# Side-chain swaps in a minibinder against a Staphylococcus caprae ketopantoate reductase family protein

The target is a ketopantoate reductase family protein from Staphylococcus caprae.

Target sequence: MQKALSPIGGISISENLPGTKWAKLIINSAFSGMSAATGGTYGDVVDNDTGAKAALYAINEVINVGKSAGIEFVSLSVLDYKYFEEITNVEKQIDEMREMIKHSRSLEASMLQDLQKQRPTEIDYINGIVTKLGKENNVNTPVNDLIVEIVSDAQNQKTVPDFNESIEKFKSVVE

Starting binder: HESGEDREDRERRRREILALAKESVRLLGDGNEKEGGQVLIYMLMKFNNISNEELDEVLDEAIRDYEARKAEEERQ

The predicted pose of the binder on its target:
């Protein structure tokens, strides 16, 4: 017979497990994509004003595409999809985003490492899925579109994006 | 053919993912929801190409490990 866990033992795991796949979707698209597209660490991205706005807007795009495609989001305790579903206070929402990733700032995305090694990336299966679903459901994804463009070009040219050059490109979709 | 170094790298990766999953589950189960969530986010950001299948496997194992530990504590 299965032994039941005490509710007082803080068992919120079943409430958080669906939110884990939600968080994975967000992280792969917004943060892994921006890291690969800028050539920077997660910290490099969010410490730059344009990079931080782009990451925030990418989060919002993924949520809106997912909702339009019938994905049932569940909030994780540190990543509440309702909070990012509308962009209402960019500065405060960027601060919340920075707090969420504060322990990951020095990391580089797997796709960035792929570019550094001149290997194929998963861009078409990460950000490309978001842009495809957005098109199919009439949801605009300008930041994700640019991420796909930059990473795909770098992959084809066997280069790594330059941080400052990429940031200049992202200004057109966040300002 | 997979080399011994490739096998060791894959095994090291899996052990690290599982260790992070266990730490996150322990924190969540003990009521430290913010800290547990942050460990989970760190795991997903460091291993951002983890498949849904592997994620399910490591979380299930971490939950079983947590439940076994709590059951052992109750017997003492």
């Amino acid at each position: 017979m299965q032994k039941a866990l005490s509710p007082i033992g803080g068992i919120s795991i079943s409430e958080n497990l669906p939110g884990t796949k939600w968080a994975k979707l967000i992280i792969n698209s917004a943060f892994s994509g921006m890291s690969a597209a800028t050539g920077g660490t997660y910290g490099d991205v969010v410490d730059n004003d344009t990079g931080a706005k782009a990451a925030l807007y990418a989060i919002n795009e993924v949520i809106n595409v997912g909702k339009s495609a019938g994905i049932e989001f569940v909030s994780l305790s540190v990543l509440d999809y309702k909070y990012f579903e509308e962009i209402t206070n960019v500065e405060k929402q960027i601060d919340e985003m920075r707090e969420m990733i504060k322990h990951s700032r020095s990391l580089e995305a797997s796709m960035l490492q792929d570019l550094q090694k001149q290997r194929p990336t998963e861009i078409d299966y990460i950000n490309g899925i978001v842009t495809k679903l957005g098109k199919e459901n009439n949801v605009n994804t300008p930041v994700n579109d640019l991420i796909v463009e930059i990473v795909s070009d770098a992959q084809n040219q066997k280069t790594v994006p330059d941080f400052n050059e990429s940031i200049e490109k992202f200004k057109s979709v966040v300002e | 053919h997979e080399s011994g170094e490739d096998r060791e790298d894959r095994e090291r990766r899996r052990r690290e993912i599982l260790a992070l999953a266990k730490e996150s589950v322990r924190l969540l189960g003990d009521g430290n929801e913010k800290e547990g969530g942050q460990v989970l986010i760190y795991m997903l950001m460091k291993f951002n190409n983890i498949s849904n299948e592997e994620l399910d496997e490591v979380l299930d194992e971490a939950i079983r490990d947590y439940e076994a530990r709590k059951a052992e504590e109750e017997r003492q």

Every structure and binding outcome here is a computational prediction rather than a measurement.

## 1. Leu44Asp

Leu44, in the binder's second helix, rests against the target's Ala23, Lys24 and Ile27. Computationally, the binder carrying Leu44Asp compares very unfavorably with the starting design, which remains the working design.

The mutant has no reliable predicted pose, so there are no new contacts to read. The likely problem is burying a charge against a hydrophobic patch, since aspartate is costly to strip of water and covers less surface than leucine.

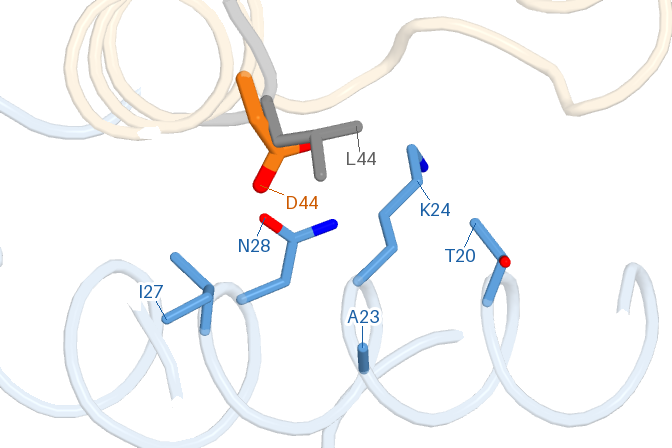
Leu44Asp near target Ala23, Lys24 and Ile27, with the old side chain gray, the new one orange and target residues blue. Here and below, any dashes link polar atoms that lie close in one sampled model; the text goes by what most predictions agree on, which may be fewer bonds.

## 2. Gly29Glu

Gly29, in the binder's first helix, makes a backbone-to-backbone hydrogen bond with target Gly10. Following Gly29Glu, the binder is predicted to bind about as strongly as before, and the swap is not kept.

The glutamate lies against target Ile13 and hydrogen-bonds to its backbone, while the Gly10 bond disappears. This looks like an even trade.

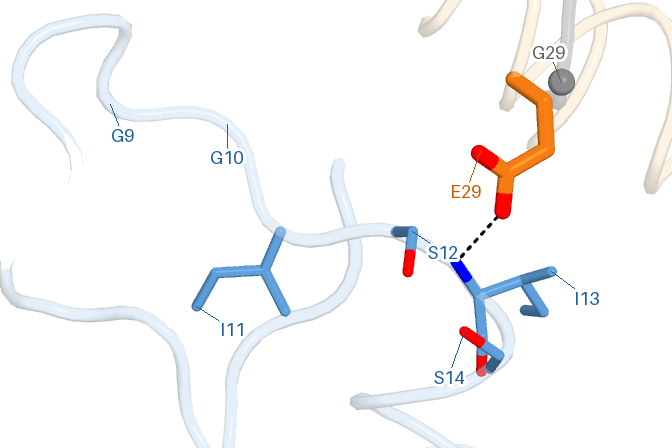
Gly29Glu with target residues Gly9 through Ser14.

## 3. Leu55Val

Leu55, in the binder's third helix, touches target Thr20. Engineered into the working design, Leu55Val roughly preserves predicted binding, so leucine stays.

Valine contacts target Lys24 instead, and binder Leu44 loses touch with target Ala23. A smaller hydrophobic side chain apparently serves just as well here.

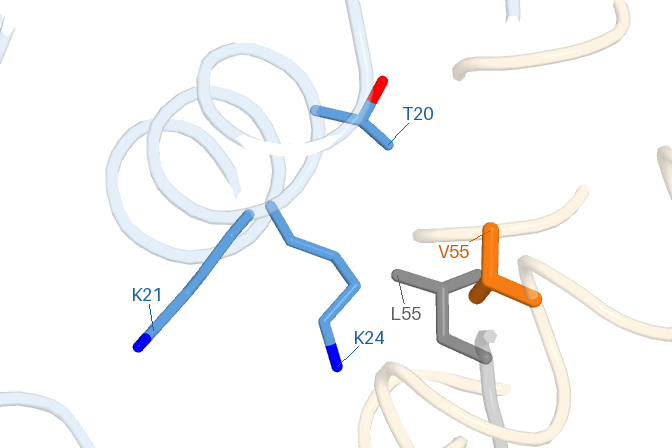
Leu55Val beside target Thr20, Lys21 and Lys24.

## 4. Gly4Pro

Gly4 sits near the start of the binder's first helix and has no steady contact with the target. The predicted outcome for Gly4Pro is a wash against the working design, and it is not carried forward.

Proline makes no steady contact either. It is often tolerated at the beginning of a helix, which, together with its distance from the target, probably explains the result.

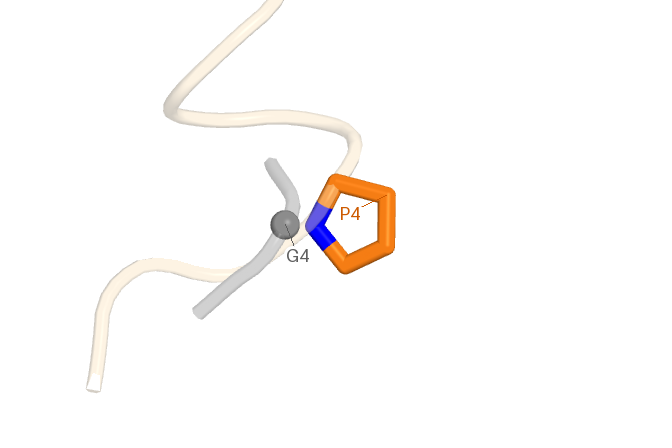
Gly4Pro, with no target residue near enough to be drawn.

## 5. Tyr42Asp

The binder's Tyr42, in the second helix, lies against target His103, Ser104 and Leu107. The prediction for Tyr42Asp is affinity-enhancing, and this mutant becomes the working design.

Aspartate keeps the His103 contact and adds a hydrogen bond to it. Nearby, binder Gln38 gains a hydrogen bond to the backbone of target Met100, and binder Met45 picks up Met100 too, although the salt bridge from binder Lys34 to target Glu99 is lost. A short hydrogen-bond acceptor may suit the histidine better than a bulky ring, though the neighbors' rearrangement could also contribute.

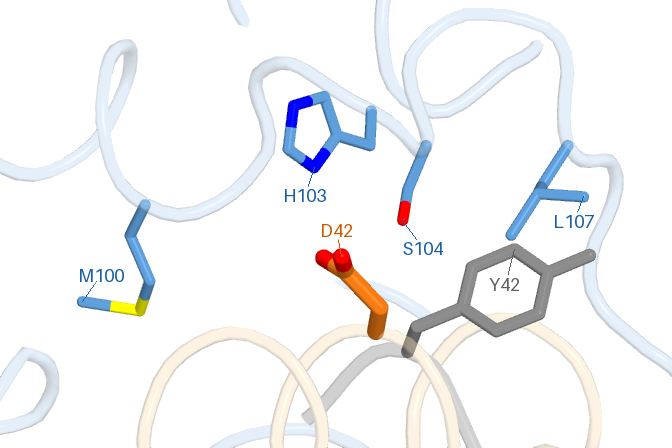
Tyr42Asp with target Met100, His103, Ser104 and Leu107.

## 6. Leu28Glu

Leu28, in the binder's first helix, leans on target Ile13. Predicted binding after Leu28Glu is about the same, so the working design is unchanged.

Glutamate only grazes Ile13. The leucine's contact is probably peripheral, with enough water nearby to accommodate a charge.

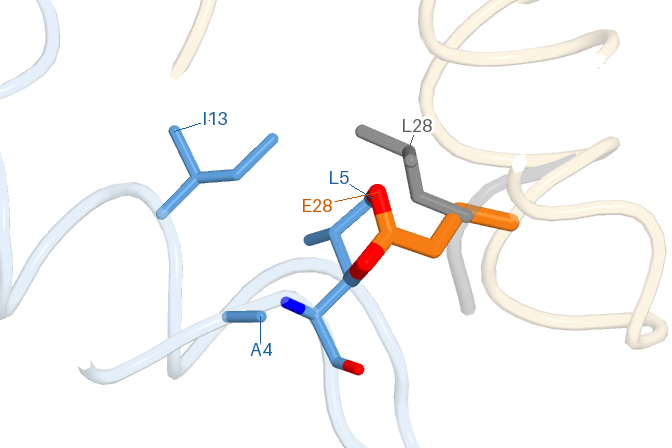
Leu28Glu near target Ala4, Leu5 and Ile13.

## 7. Met45Thr

Met45 reaches from the binder's second helix into a pocket formed by target Ile27, Phe31, Tyr42, Met100, Ile101 and Ser104. Computationally, the Met45Thr binder compares unfavorably with the working design, so methionine stays.

Threonine still touches the target's Ile27 and Tyr42 and hydrogen-bonds to Ser104, but no longer reaches Phe31, Met100 or Ile101. The new bond apparently cannot make up for leaving a largely hydrophobic pocket underfilled.

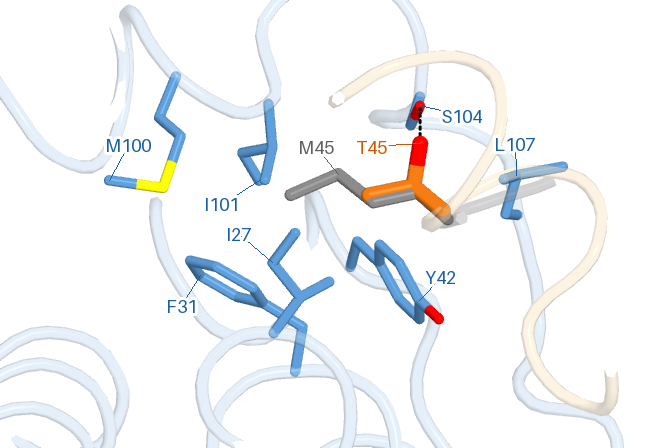
Met45Thr among target Ile27, Phe31, Tyr42, Met100, Ile101 and Ser104.

## 8. Ile63Ser

Ile63, in the binder's third helix, contacts target Ile13 and Leu17. With Ile63Ser, the binder is expected to hold the target about as well as before, and the swap is set aside.

Serine just brushes target Ile13 and Ser14. As at binder position 28, hydrophobic contact around Ile13 seems to be dispensable, at least one side chain at a time.

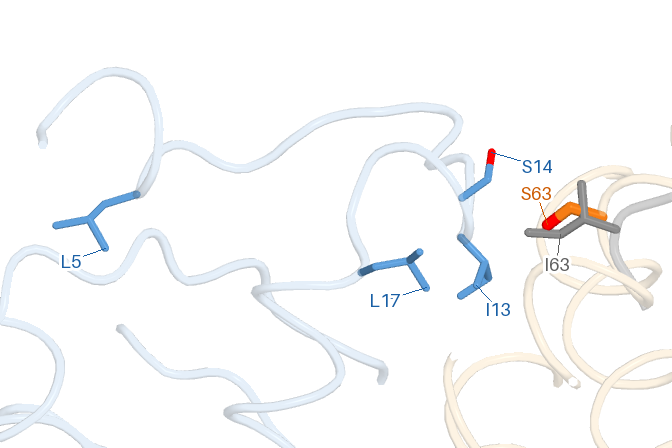
Ile63Ser beside target Ile13, Ser14 and Leu17.

## 9. Asn48Tyr

Asn48 sits in the loop between the binder's second and third helices. Its backbone hydrogen-bonds to target Asn28, and it also bonds to the backbone of target Ser110. Introduced into the working design, Asn48Tyr greatly loosens predicted binding and is dropped.

Tyrosine keeps the Asn28 bond and presses against target Asn28, Ser32, Ser110, Met111 and Ile126, but loses the bond to the Ser110 backbone. Touching more of the target does not guarantee a better fit, and the ring is probably too bulky for this polar recess.

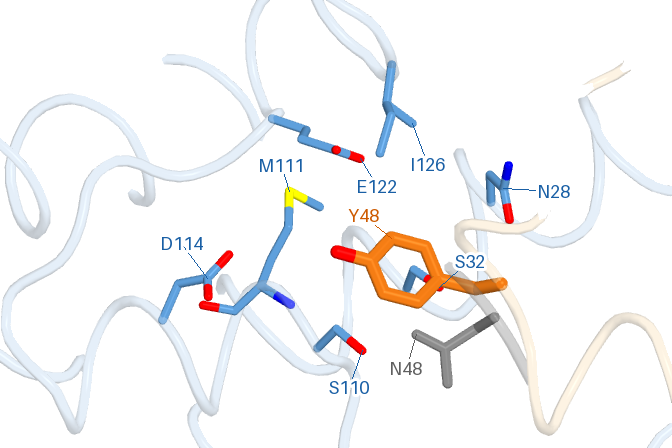
Asn48Tyr with target Asn28, Ser32, Ser110, Met111 and Ile126.

## 10. Glu67Met

Glu67, in the binder's third helix, makes only glancing contact with target Leu5. Measured against the working design in the predictions, Glu67Met is a wash, and glutamate is retained.

Methionine settles against target Ile8. That residue lies in a loop, where an extra hydrophobic contact may be too exposed or mobile to count for much.

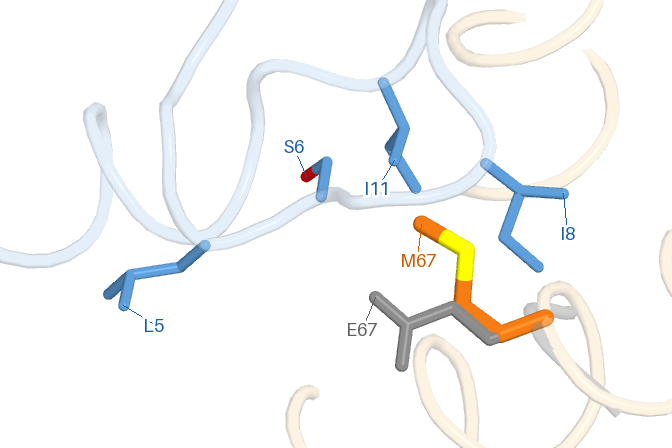
Glu67Met near target Leu5, Ser6, Ile8 and Ile11.

## 11. Gly29Ser

In the current working design, binder Gly29 only skims target Gly9 and Ile13. Gly29Ser comes out as affinity-neutral in the prediction and is not adopted.

Serine has no steady target contact. Since glutamate is also neutral here, the position seems to contribute little whether or not it reaches the target.

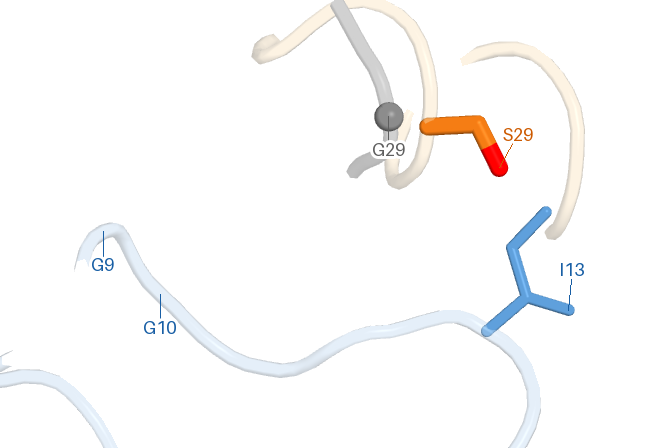
Gly29Ser near target Gly9, Gly10 and Ile13.

## 12. Asp56Tyr

Asp56, in the binder's third helix, forms a salt bridge with target Lys21. Modelled binding after Asp56Tyr is essentially the same, so aspartate stays.

The ring lies across target Leu17, Pro18 and Lys21. Surface salt bridges are often worth little because water competes for both charges, and the new packing plausibly covers the loss.

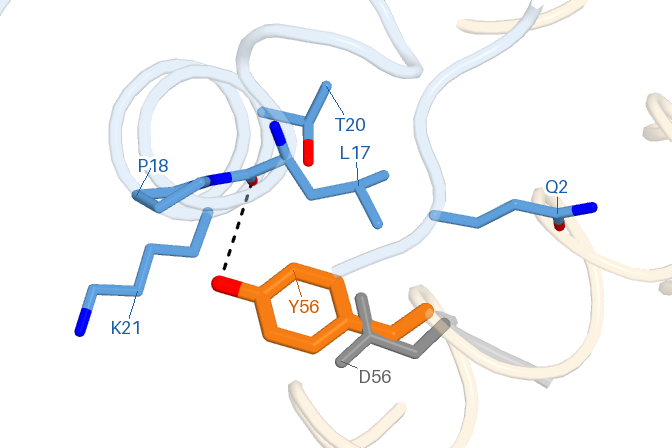
Asp56Tyr with target Leu17, Pro18 and Lys21.

## 13. Gln38Thr

Gln38, in the binder's second helix, touches target Val78 and Lys102 and hydrogen-bonds to the backbone of Met100. Computationally, the Gln38Thr mutant binds less well than the working design, and it is discarded.

Threonine is left with faint contacts to target Ser77 and His103. It is probably too short to reach the Met100 backbone, and its branched side chain is also less comfortable in a helix.

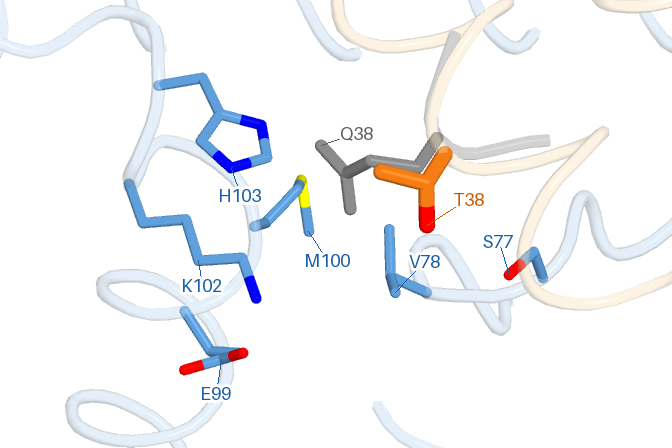
Gln38Thr with target Ser77, Val78, Met100, Lys102 and His103.

## 14. Leu40Met

Leu40, also in the binder's second helix, lightly touches target Thr20 and Leu76. Following Leu40Met, predicted binding is about as strong as before, and the working design keeps leucine.

Methionine makes fuller contact with both residues. Next door, binder Ile41 gains target Leu76 but loses Val78 and Leu79, so the packing may simply be redistributed.

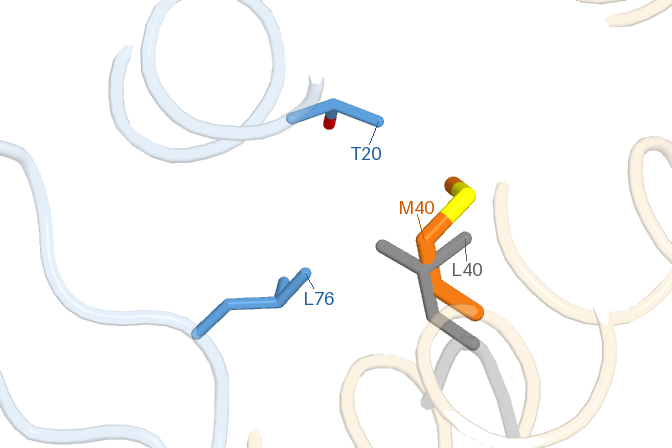
Leu40Met beside target Thr20 and Leu76.

## 15. Asn48Asp

The binder's loop residue Asn48 still has its hydrogen bonds to target Asn28 and the Ser110 backbone. Built into the working design, Asn48Asp tightens predicted binding and is carried forward.

Aspartate keeps both bonds, adds hydrogen bonds to the target's Ser32 and Tyr42, and nestles against Ala109 and Ser110. The backbone of binder Met45 also regains a bond to target Tyr42. Asparagine reaches Ser32 and Tyr42 in the starting design too, so the gain may come from a carboxylate holding those hydroxyls more firmly. Unlike tyrosine, aspartate changes the chemistry without adding bulk.

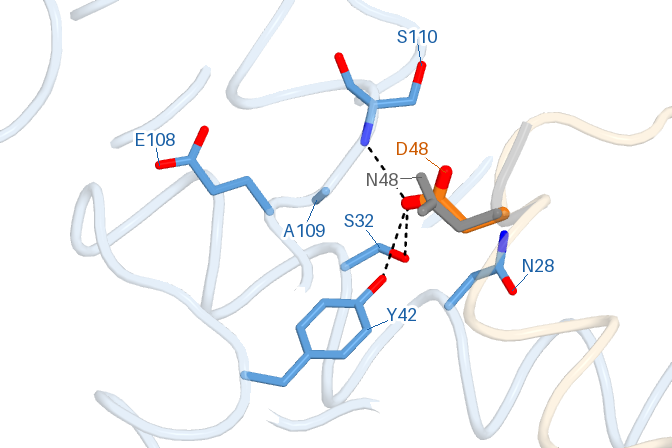
Asn48Asp with target Asn28, Ser32, Tyr42, Ala109 and Ser110.

## What this target wants from a binder

The best design is Tyr42Asp/Asn48Asp. It is predicted to bind far better than the starting design, and its modelled interface is a confident one.

Final binder: HESGEDREDRERRRREILALAKESVRLLGDGNEKEGGQVLIDMLMKFDNISNEELDEVLDEAIRDYEARKAEEERQ

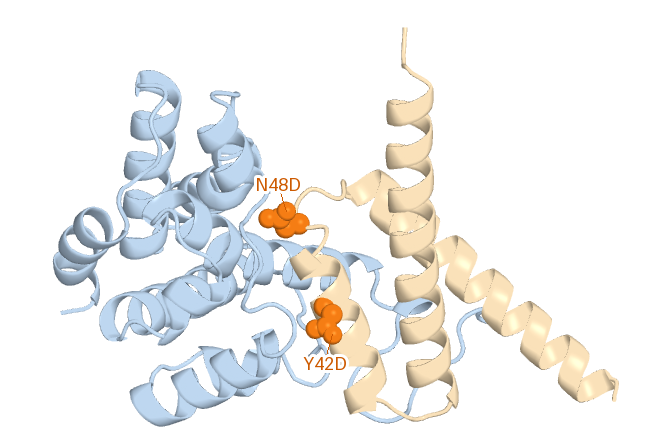
The whole final complex, with the target pale blue, the binder pale orange and the side chains that differ from the start as orange spheres.

The predictions favor an interface carried by the binder's second helix and the loop after it. Binder position 44 wants a hydrophobic side chain against target Lys24 and Ile27, and position 45 wants a long one that reaches target Phe31, Met100 and Ile101. Binder Ile41 also covers target Ile27 and Met100, but no mutant tests it.

Around that core, the predictions favor polar groups of the right length. These are glutamine at binder position 38 for the target's Met100 backbone, aspartate at 42 for His103, and aspartate at 48 for the target's Ser32, Tyr42 and Ser110.

They disfavor a charge like aspartate at binder position 44, a short side chain like threonine at 38 or 45, and a bulky ring at 48. The swaps tried at binder positions 4, 28, 29, 40, 55, 56, 63 and 67 each leave predicted binding about the same, so those look like the places with the most freedom.